Designing a minibinder against FliE

The target is the flagellar hook-basal body complex protein FliE, from Pseudomonadota.

Target sequence: MPVESIKQQVMSALDGAATSSVASPTDAKAFTDLVGGAVEGALEKQKLAETLSIQATQDPQSVNMQDLITAVSQAELSLQTMVTMRDKTVEAYTKIMDMPI

Starting binder sequence: MREEIIRGLEELIEVNQRIIERLKEAEKKSKSGKRRRILRRAYLSFHGLKEAFSEAAEIFKRFL

In silico complex, binder last:
Amino acid sequence: MPVESIKQQVMSALDGAATSSVASPTDAKAFTDLVGGAVEGALEKQKLAETLSIQATQDPQSVNMQDLITAVSQAELSLQTMVTMRDKTVEAYTKIMDMPI
Amino acid sequence: MREEIIRGLEELIEVNQRIIERLKEAEKKSKSGKRRRILRRAYLSFHGLKEAFSEAAEIFKRFL
Repeated sequence: MPVESIKQQVMSALDGAATSSVASPTDAKAFTDLVGGAVEGALEKQKLAETLSIQATQDPQSVNMQDLITAVSQAELSLQTMVTMRDKTVEAYTKIMDMPI
Repeated sequence: MREEIIRGLEELIEVNQRIIERLKEAEKKSKSGKRRRILRRAYLSFHGLKEAFSEAAEIFKRFL
């Protein structure tokens, strides 16, 4: 499954939750599950980068600089997903506060 | 589940900090100017990531 498809599924689920005037338990759980998955994915990429950082400290000549650049890029991609979820969380909260009483 | 997300975000921040420290050390050990520049740019990128994850963690703690 391509990364773009996963991001689109996450964006659609977040938009659905953000448009609800009353957060339902099912929508809140679905959103929380997606956030948890994004955190786990980001952790995976960061731990791979940590392995390279340890190797670089122990033997800098042994580390392929392209692998390090790739690890940075993968970590930055995982951040984009996380930032999107952060933004949608704020948007949902802001919409609740802006609702007419 | 919310507690797991917060623990995961806190772990992300700690991992990033360790990566930054290790890449700075590797830069000091490297004799190659090109490798030093790549290592420096890498840990600066992880510093930015750490700050962004910290901001996201605060938002999730507050609103989730």

All structures and binding effects here are model predictions, and experiments might show something different.

What does p.Ile38Tyr do in the binder's second helix? Predicted affinity is essentially unchanged, so the starting design remains the reference, the best design so far. Tyrosine rests against the target's Met65 and Ile69 just as isoleucine does, and its ring finds no new partner.

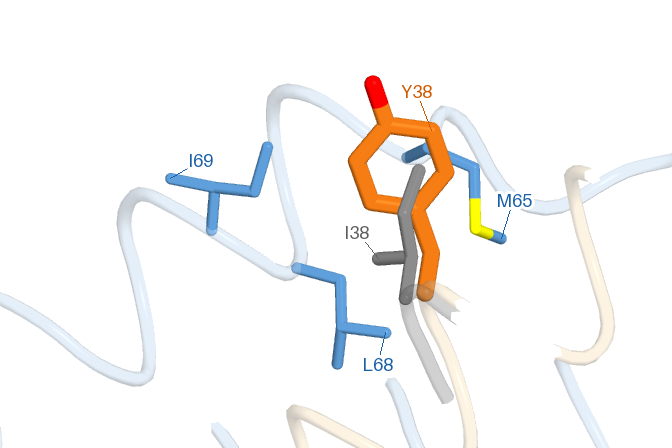
Binder substitution p.Ile38Tyr near target Met65, Leu68 and Ile69, with the old side chain gray, the new one orange and target residues blue. Each close-up shows one of several predicted models, with close polar atoms joined by dashes; a bond that most other predictions lack is treated as absent in the text.

What follows from p.Asn16Ile, p.Arg18Tyr and p.Ile19Val in the first helix? Predicted affinity decreases sharply. In the reference, Asn16 hydrogen-bonds to target Gln46, Arg18 forms a salt bridge with target Glu50, and Ile19 lies against target Ala49 and Glu50. The new side chains cannot reproduce those polar links, which may matter, but the variant cannot be placed reliably enough to tell.

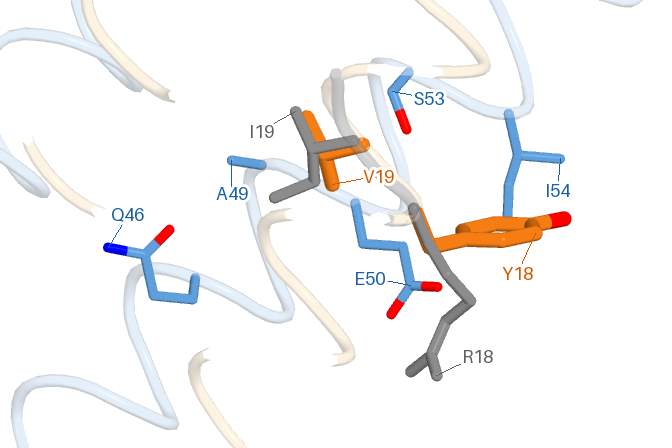
Substitutions p.Ile19Val and p.Arg18Tyr, overlaid on the reference pose, near target Gln46, Ala49 and Glu50.

How does the binder fare with p.Glu11Asp in the first helix and p.Phe53Asn and p.Ile59Val in the second? The set is predicted to weaken binding. The shorter Asp11 loses the salt bridge to target Lys47. Phe53 covers target Ala42, Leu79 and Met82, whereas Asn53 only grazes target Gln46 and Leu79. Lost nonpolar cover plausibly contributes, even though Val59 adds contact with target Thr89 and Val90.

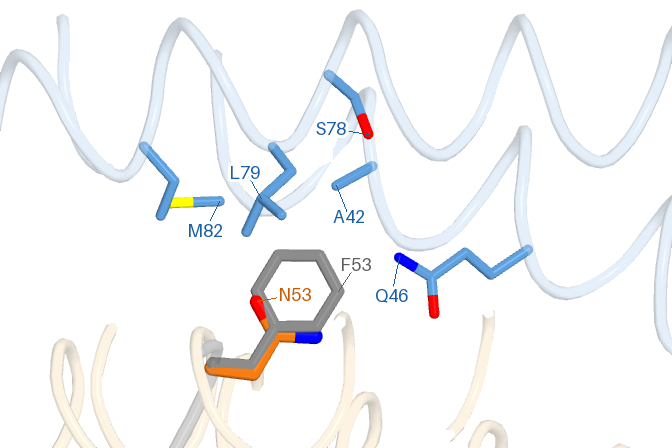
Substitution p.Phe53Asn near target Ala42, Gln46, Leu79 and Met82.

What about p.Ile5Thr and p.Glu25Asp, at opposite ends of the first helix? Predicted affinity decreases. Thr5 keeps target Val35 and Gly36 but loses Thr32, and Asp25 scarcely reaches target Thr57. Both side chains are smaller, so looser packing at either end could be responsible.

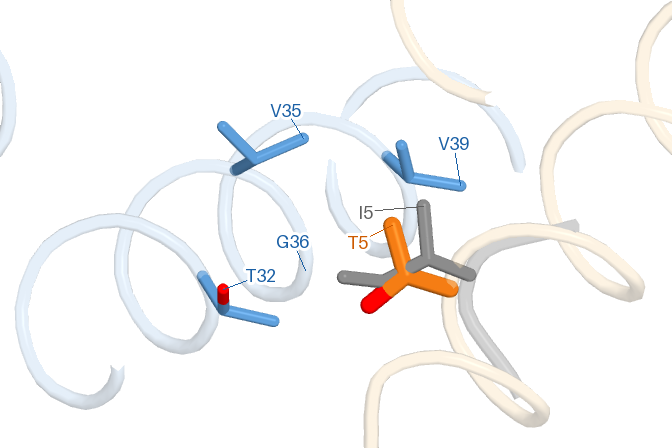
Substitution p.Ile5Thr near target Thr32, Val35 and Gly36.

What happens with p.Leu23Gln in the first helix and p.Leu39Met in the second? Predicted affinity holds about level. Gln23 gives up target Leu68, while Met39 extends from target Met65 to Ala56 and Leu68, perhaps compensating. The salt bridge from binder Arg22 to target Glu50 also disappears.

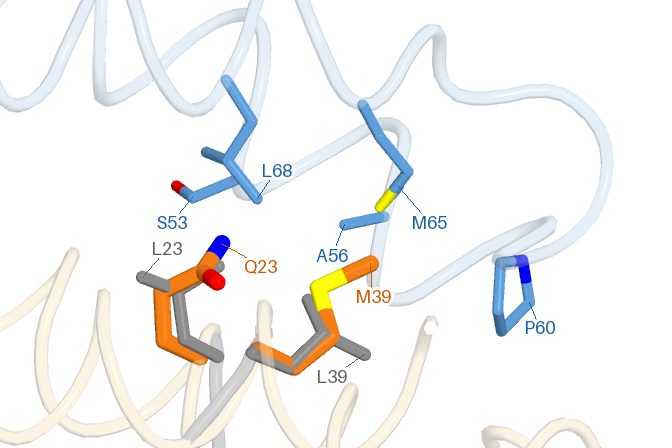
Substitutions p.Leu39Met and p.Leu23Gln near target Ser53, Ala56, Met65 and Leu68.

Does p.Ala52Gln, in the second helix, make a difference? It is predicted to leave binding much as it is. Glutamine touches target Leu79 as alanine does, and its amide gains no hydrogen bond to the target.

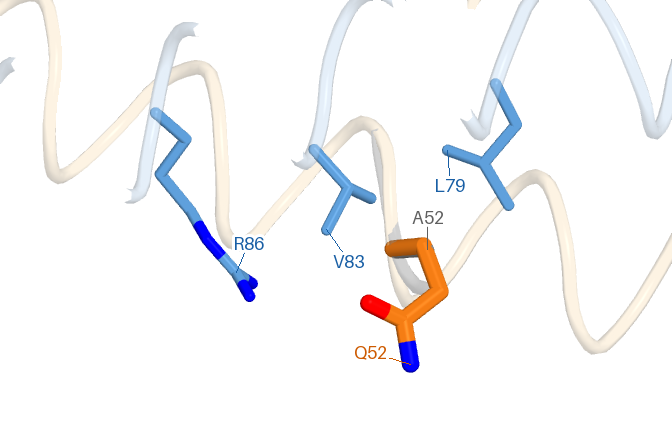
Substitution p.Ala52Gln near target Leu79, Val83 and Arg86.

How do p.Ala26Glu, late in the first helix, and p.Phe63Val, late in the second, act together? They are predicted to weaken binding greatly. Glu26 still meets target Ala56, but binder Arg22, Glu25 and Lys29 lose contacts with target Thr57. Val63 retains target Thr89 and Tyr93 but loses Val90. Crowding by glutamate and removal of the aromatic ring are both possible causes.

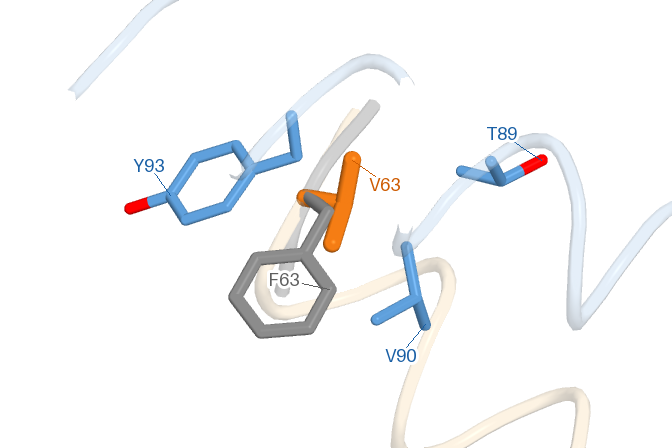
Substitution p.Phe63Val near target Thr89, Val90 and Tyr93.

What comes of p.Leu9Lys and p.Glu11Gln in the first helix? Predicted affinity decreases steeply. The reference sets Leu9 against target Val39 and Met82 and pairs Glu11 with target Lys47. Placing a charge on that greasy patch while neutralizing a salt bridge could be costly, though no dependable binding arrangement emerges to support this.

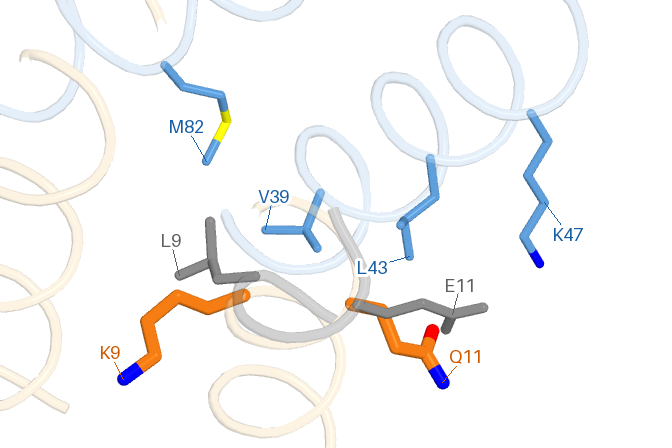
Substitutions p.Leu9Lys and p.Glu11Gln near target Val39, Leu43, Lys47 and Met82.

What is the effect of p.Ala42Leu in the binder's second helix? This substitution is predicted to weaken binding. Leucine reaches beyond target Leu68 to Ile69 and Val72, yet binder Phe53 loses target Ala42 and binder Arg22 loses its salt bridge. The extra bulk may shift the helices out of a close fit.

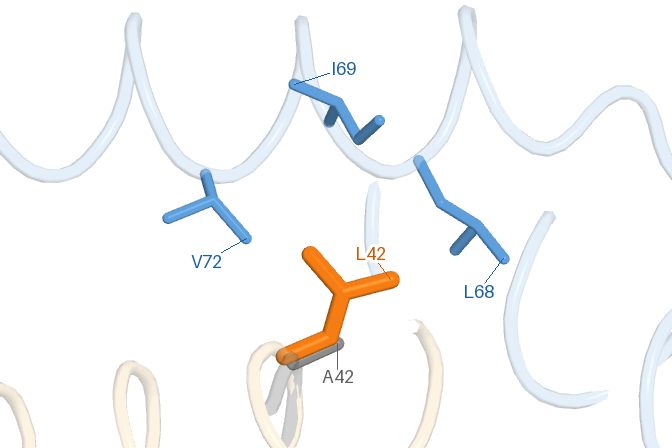
Substitution p.Ala42Leu near target Leu68, Ile69 and Val72.

What if p.Ile19Met in the first helix joins p.Ala52Trp and p.Ile59Asp in the second? A large decrease in affinity is predicted. Met19 adds target Gln46 and Ser53, Trp52 adds target Met82, Val83 and Arg86, and Asp59 forms a salt bridge with that arginine. These gains do not explain the result, although binder Phe46 losing target Ala49 and binder Leu49 losing target Glu76 suggest a disturbed fit.

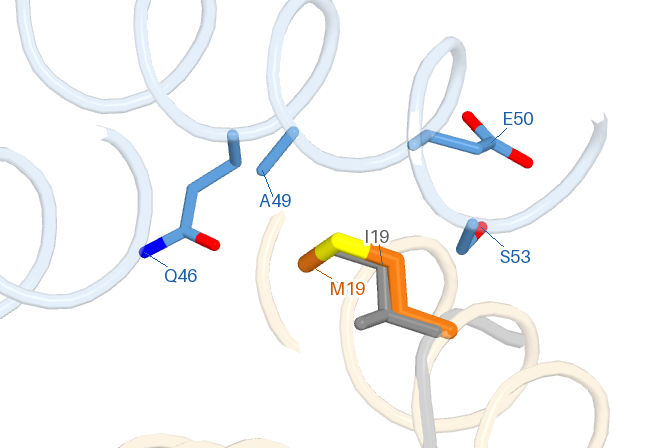
Substitution p.Ile19Met near target Gln46, Ala49, Glu50 and Ser53.

Where do p.Arg22Asn in the first helix and p.Lys34Arg in the second lead? They are predicted to strengthen binding, and this variant becomes the reference. Arg22's salt bridge to target Glu50 and backbone hydrogen bond to target Thr57 give way to a hydrogen bond from Asn22 to target Ser53. A compact amide may suit this small polar neighbor. Binder position 34 makes no lasting target contact with either residue, but an indirect contribution remains possible.

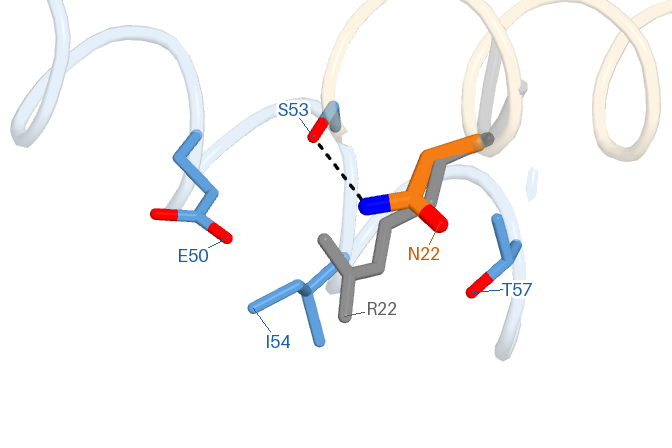
Substitution p.Arg22Asn near target Glu50, Ser53, Ile54 and Thr57.

How does the first helix respond to p.Leu9Tyr, p.Val15Asn and p.Ala26Val? Predicted affinity decreases markedly. Tyr9 keeps target Val39 and Met82, Asn15 trades packing on target Glu50 for a hydrogen bond to target Gln46, and Val26 adds target Thr57. Meanwhile binder Glu11 loses its salt bridge and binder Asn22 leaves target Thr57. The bulkier residues at 9 and 26 may displace the helix.

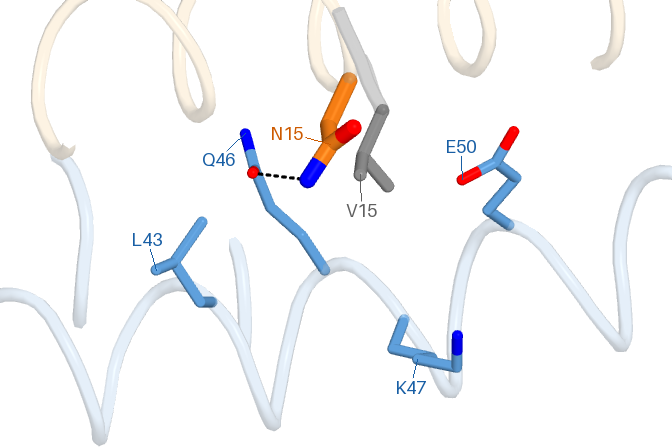
Substitution p.Val15Asn near target Leu43, Gln46, Lys47 and Glu50.

What does p.Leu49Gln do midway along the second helix? Predicted affinity increases, and the substitution is carried into the reference. Glutamine preserves leucine's packing against target Ala75, Glu76 and Leu79 and adds a hydrogen bond to target Gln46. Binder Ser45 also gains one to target Glu76. This partly polar site seems to reward a side chain that both packs and hydrogen-bonds.

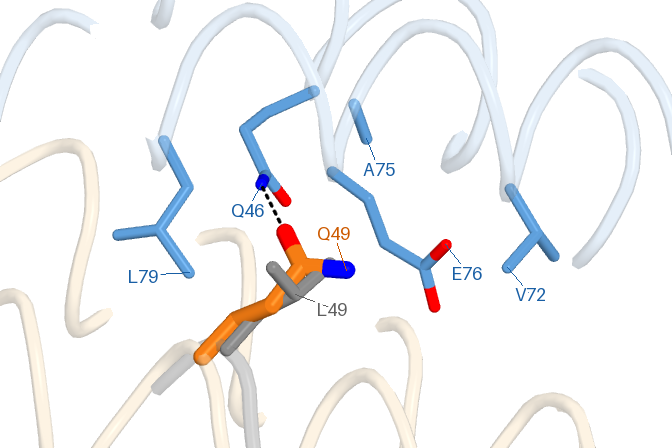
Substitution p.Leu49Gln near target Gln46, Ala75, Glu76 and Leu79.

What results from p.Ile5Glu in the first helix with p.Glu55Tyr in the second? The pair is predicted to weaken binding substantially. Glu5 retains only target Val35, and Tyr55 replaces the salt bridge to target Arg86 with simple packing. Binder Phe60 also loses target Met82 and Arg86. Either the new charge on a nonpolar surface or the missing ion pair could be to blame.

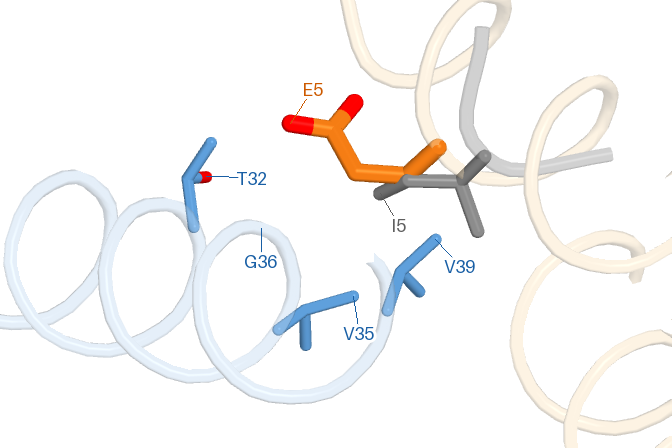
Substitution p.Ile5Glu near target Thr32, Val35 and Gly36.

And p.Ile5Phe with p.Lys29Tyr, both in the first helix? Little change in affinity is predicted, so the reference stands. Tyr29 abandons lysine's contacts with target Pro60 and the Thr57 backbone. Phe5 keeps target Val35 and Gly36 but loses Thr32, as threonine does, suggesting that nonpolar bulk matters more here than that particular contact.

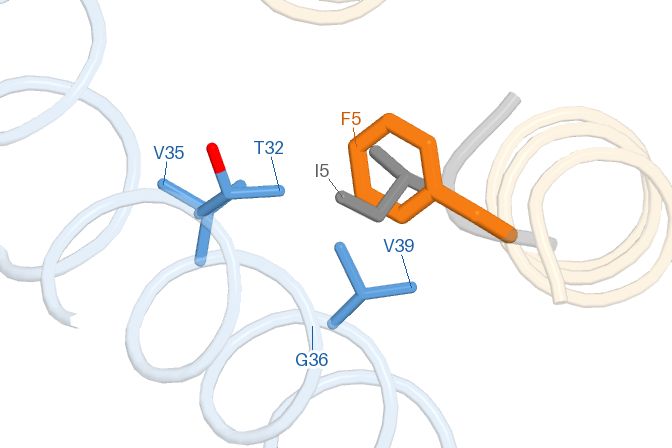
Substitution p.Ile5Phe near target Thr32, Val35 and Gly36.

What do p.Leu12Ile in the first helix and p.Arg35Tyr and p.Leu39Tyr in the second bring? Together they are predicted to strengthen binding, giving a new reference. Ile12 keeps target Ala42, Leu43 and Gln46. Tyr35 exchanges arginine's hydrogen bonds to the target's Pro60 and Val63 backbone for one to the Gln61 backbone, and lies against Pro60, Gln61 and Met65. Tyr39 spreads from target Met65 to Ala56, Pro60 and Leu68, and hydrogen-bonds to the Pro60 backbone. Rings bearing hydroxyls plausibly suit this mix of nonpolar surface and exposed backbone, though no substitution can be credited individually.

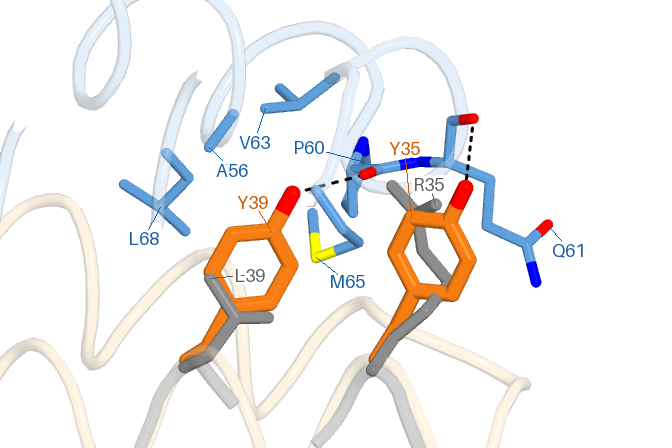
Substitutions p.Arg35Tyr and p.Leu39Tyr near target Ala56, Pro60, Gln61, Met65 and Leu68.

How does p.Ile59Tyr fare toward the end of the second helix? Predicted affinity decreases, and the substitution is not kept. Isoleucine touches target Arg86 and Val90, while tyrosine keeps only Arg86, and binder Leu64 loses target Phe31. The ring may be too large for this spot.

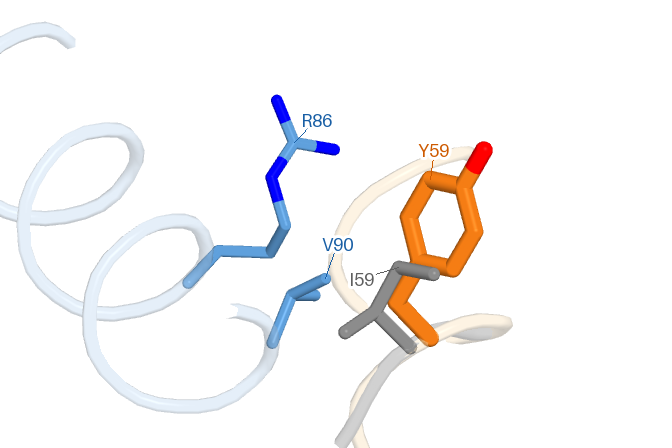
Substitution p.Ile59Tyr near target Arg86 and Val90.

The best design carries p.Leu12Ile, p.Arg22Asn, p.Lys34Arg, p.Arg35Tyr, p.Leu39Tyr and p.Leu49Gln. Its interface is modelled with confidence, and its predicted affinity is far above the starting design's.

Final binder sequence: MREEIIRGLEEIIEVNQRIIENLKEAEKKSKSGRYRRIYRRAYLSFHGQKEAFSEAAEIFKRFL

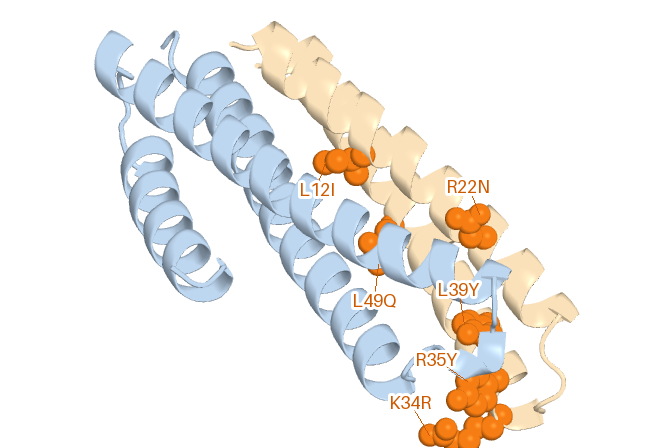
The final complex, with the target pale blue, the binder pale orange and side chains that differ from the start as orange spheres.

Against FliE, the predictions favor nonpolar binder residues at 5, 9, 53, 60 and 63, covering the target's Val35, Val39, Leu79, Met82 and Val90, with isoleucine at 59. In the polar middle, they favor binder Asn16 and Gln49 facing target Gln46, and Asn22 facing target Ser53. Binder Glu11, Arg18 and Glu55 supply complementary charges for target Lys47, Glu50 and Arg86, and tyrosines at binder 35 and 39 suit the region around target Pro60 and Met65.

The predictions argue against leucine at binder 42 and tyrosine at 59. Less certainly, since these changes come only in combinations, they disfavor charge at 5 or 9, smaller residues at 53 or 63, and anything larger than alanine at 26. Added contacts appear to help only when the rest of the interface stays seated.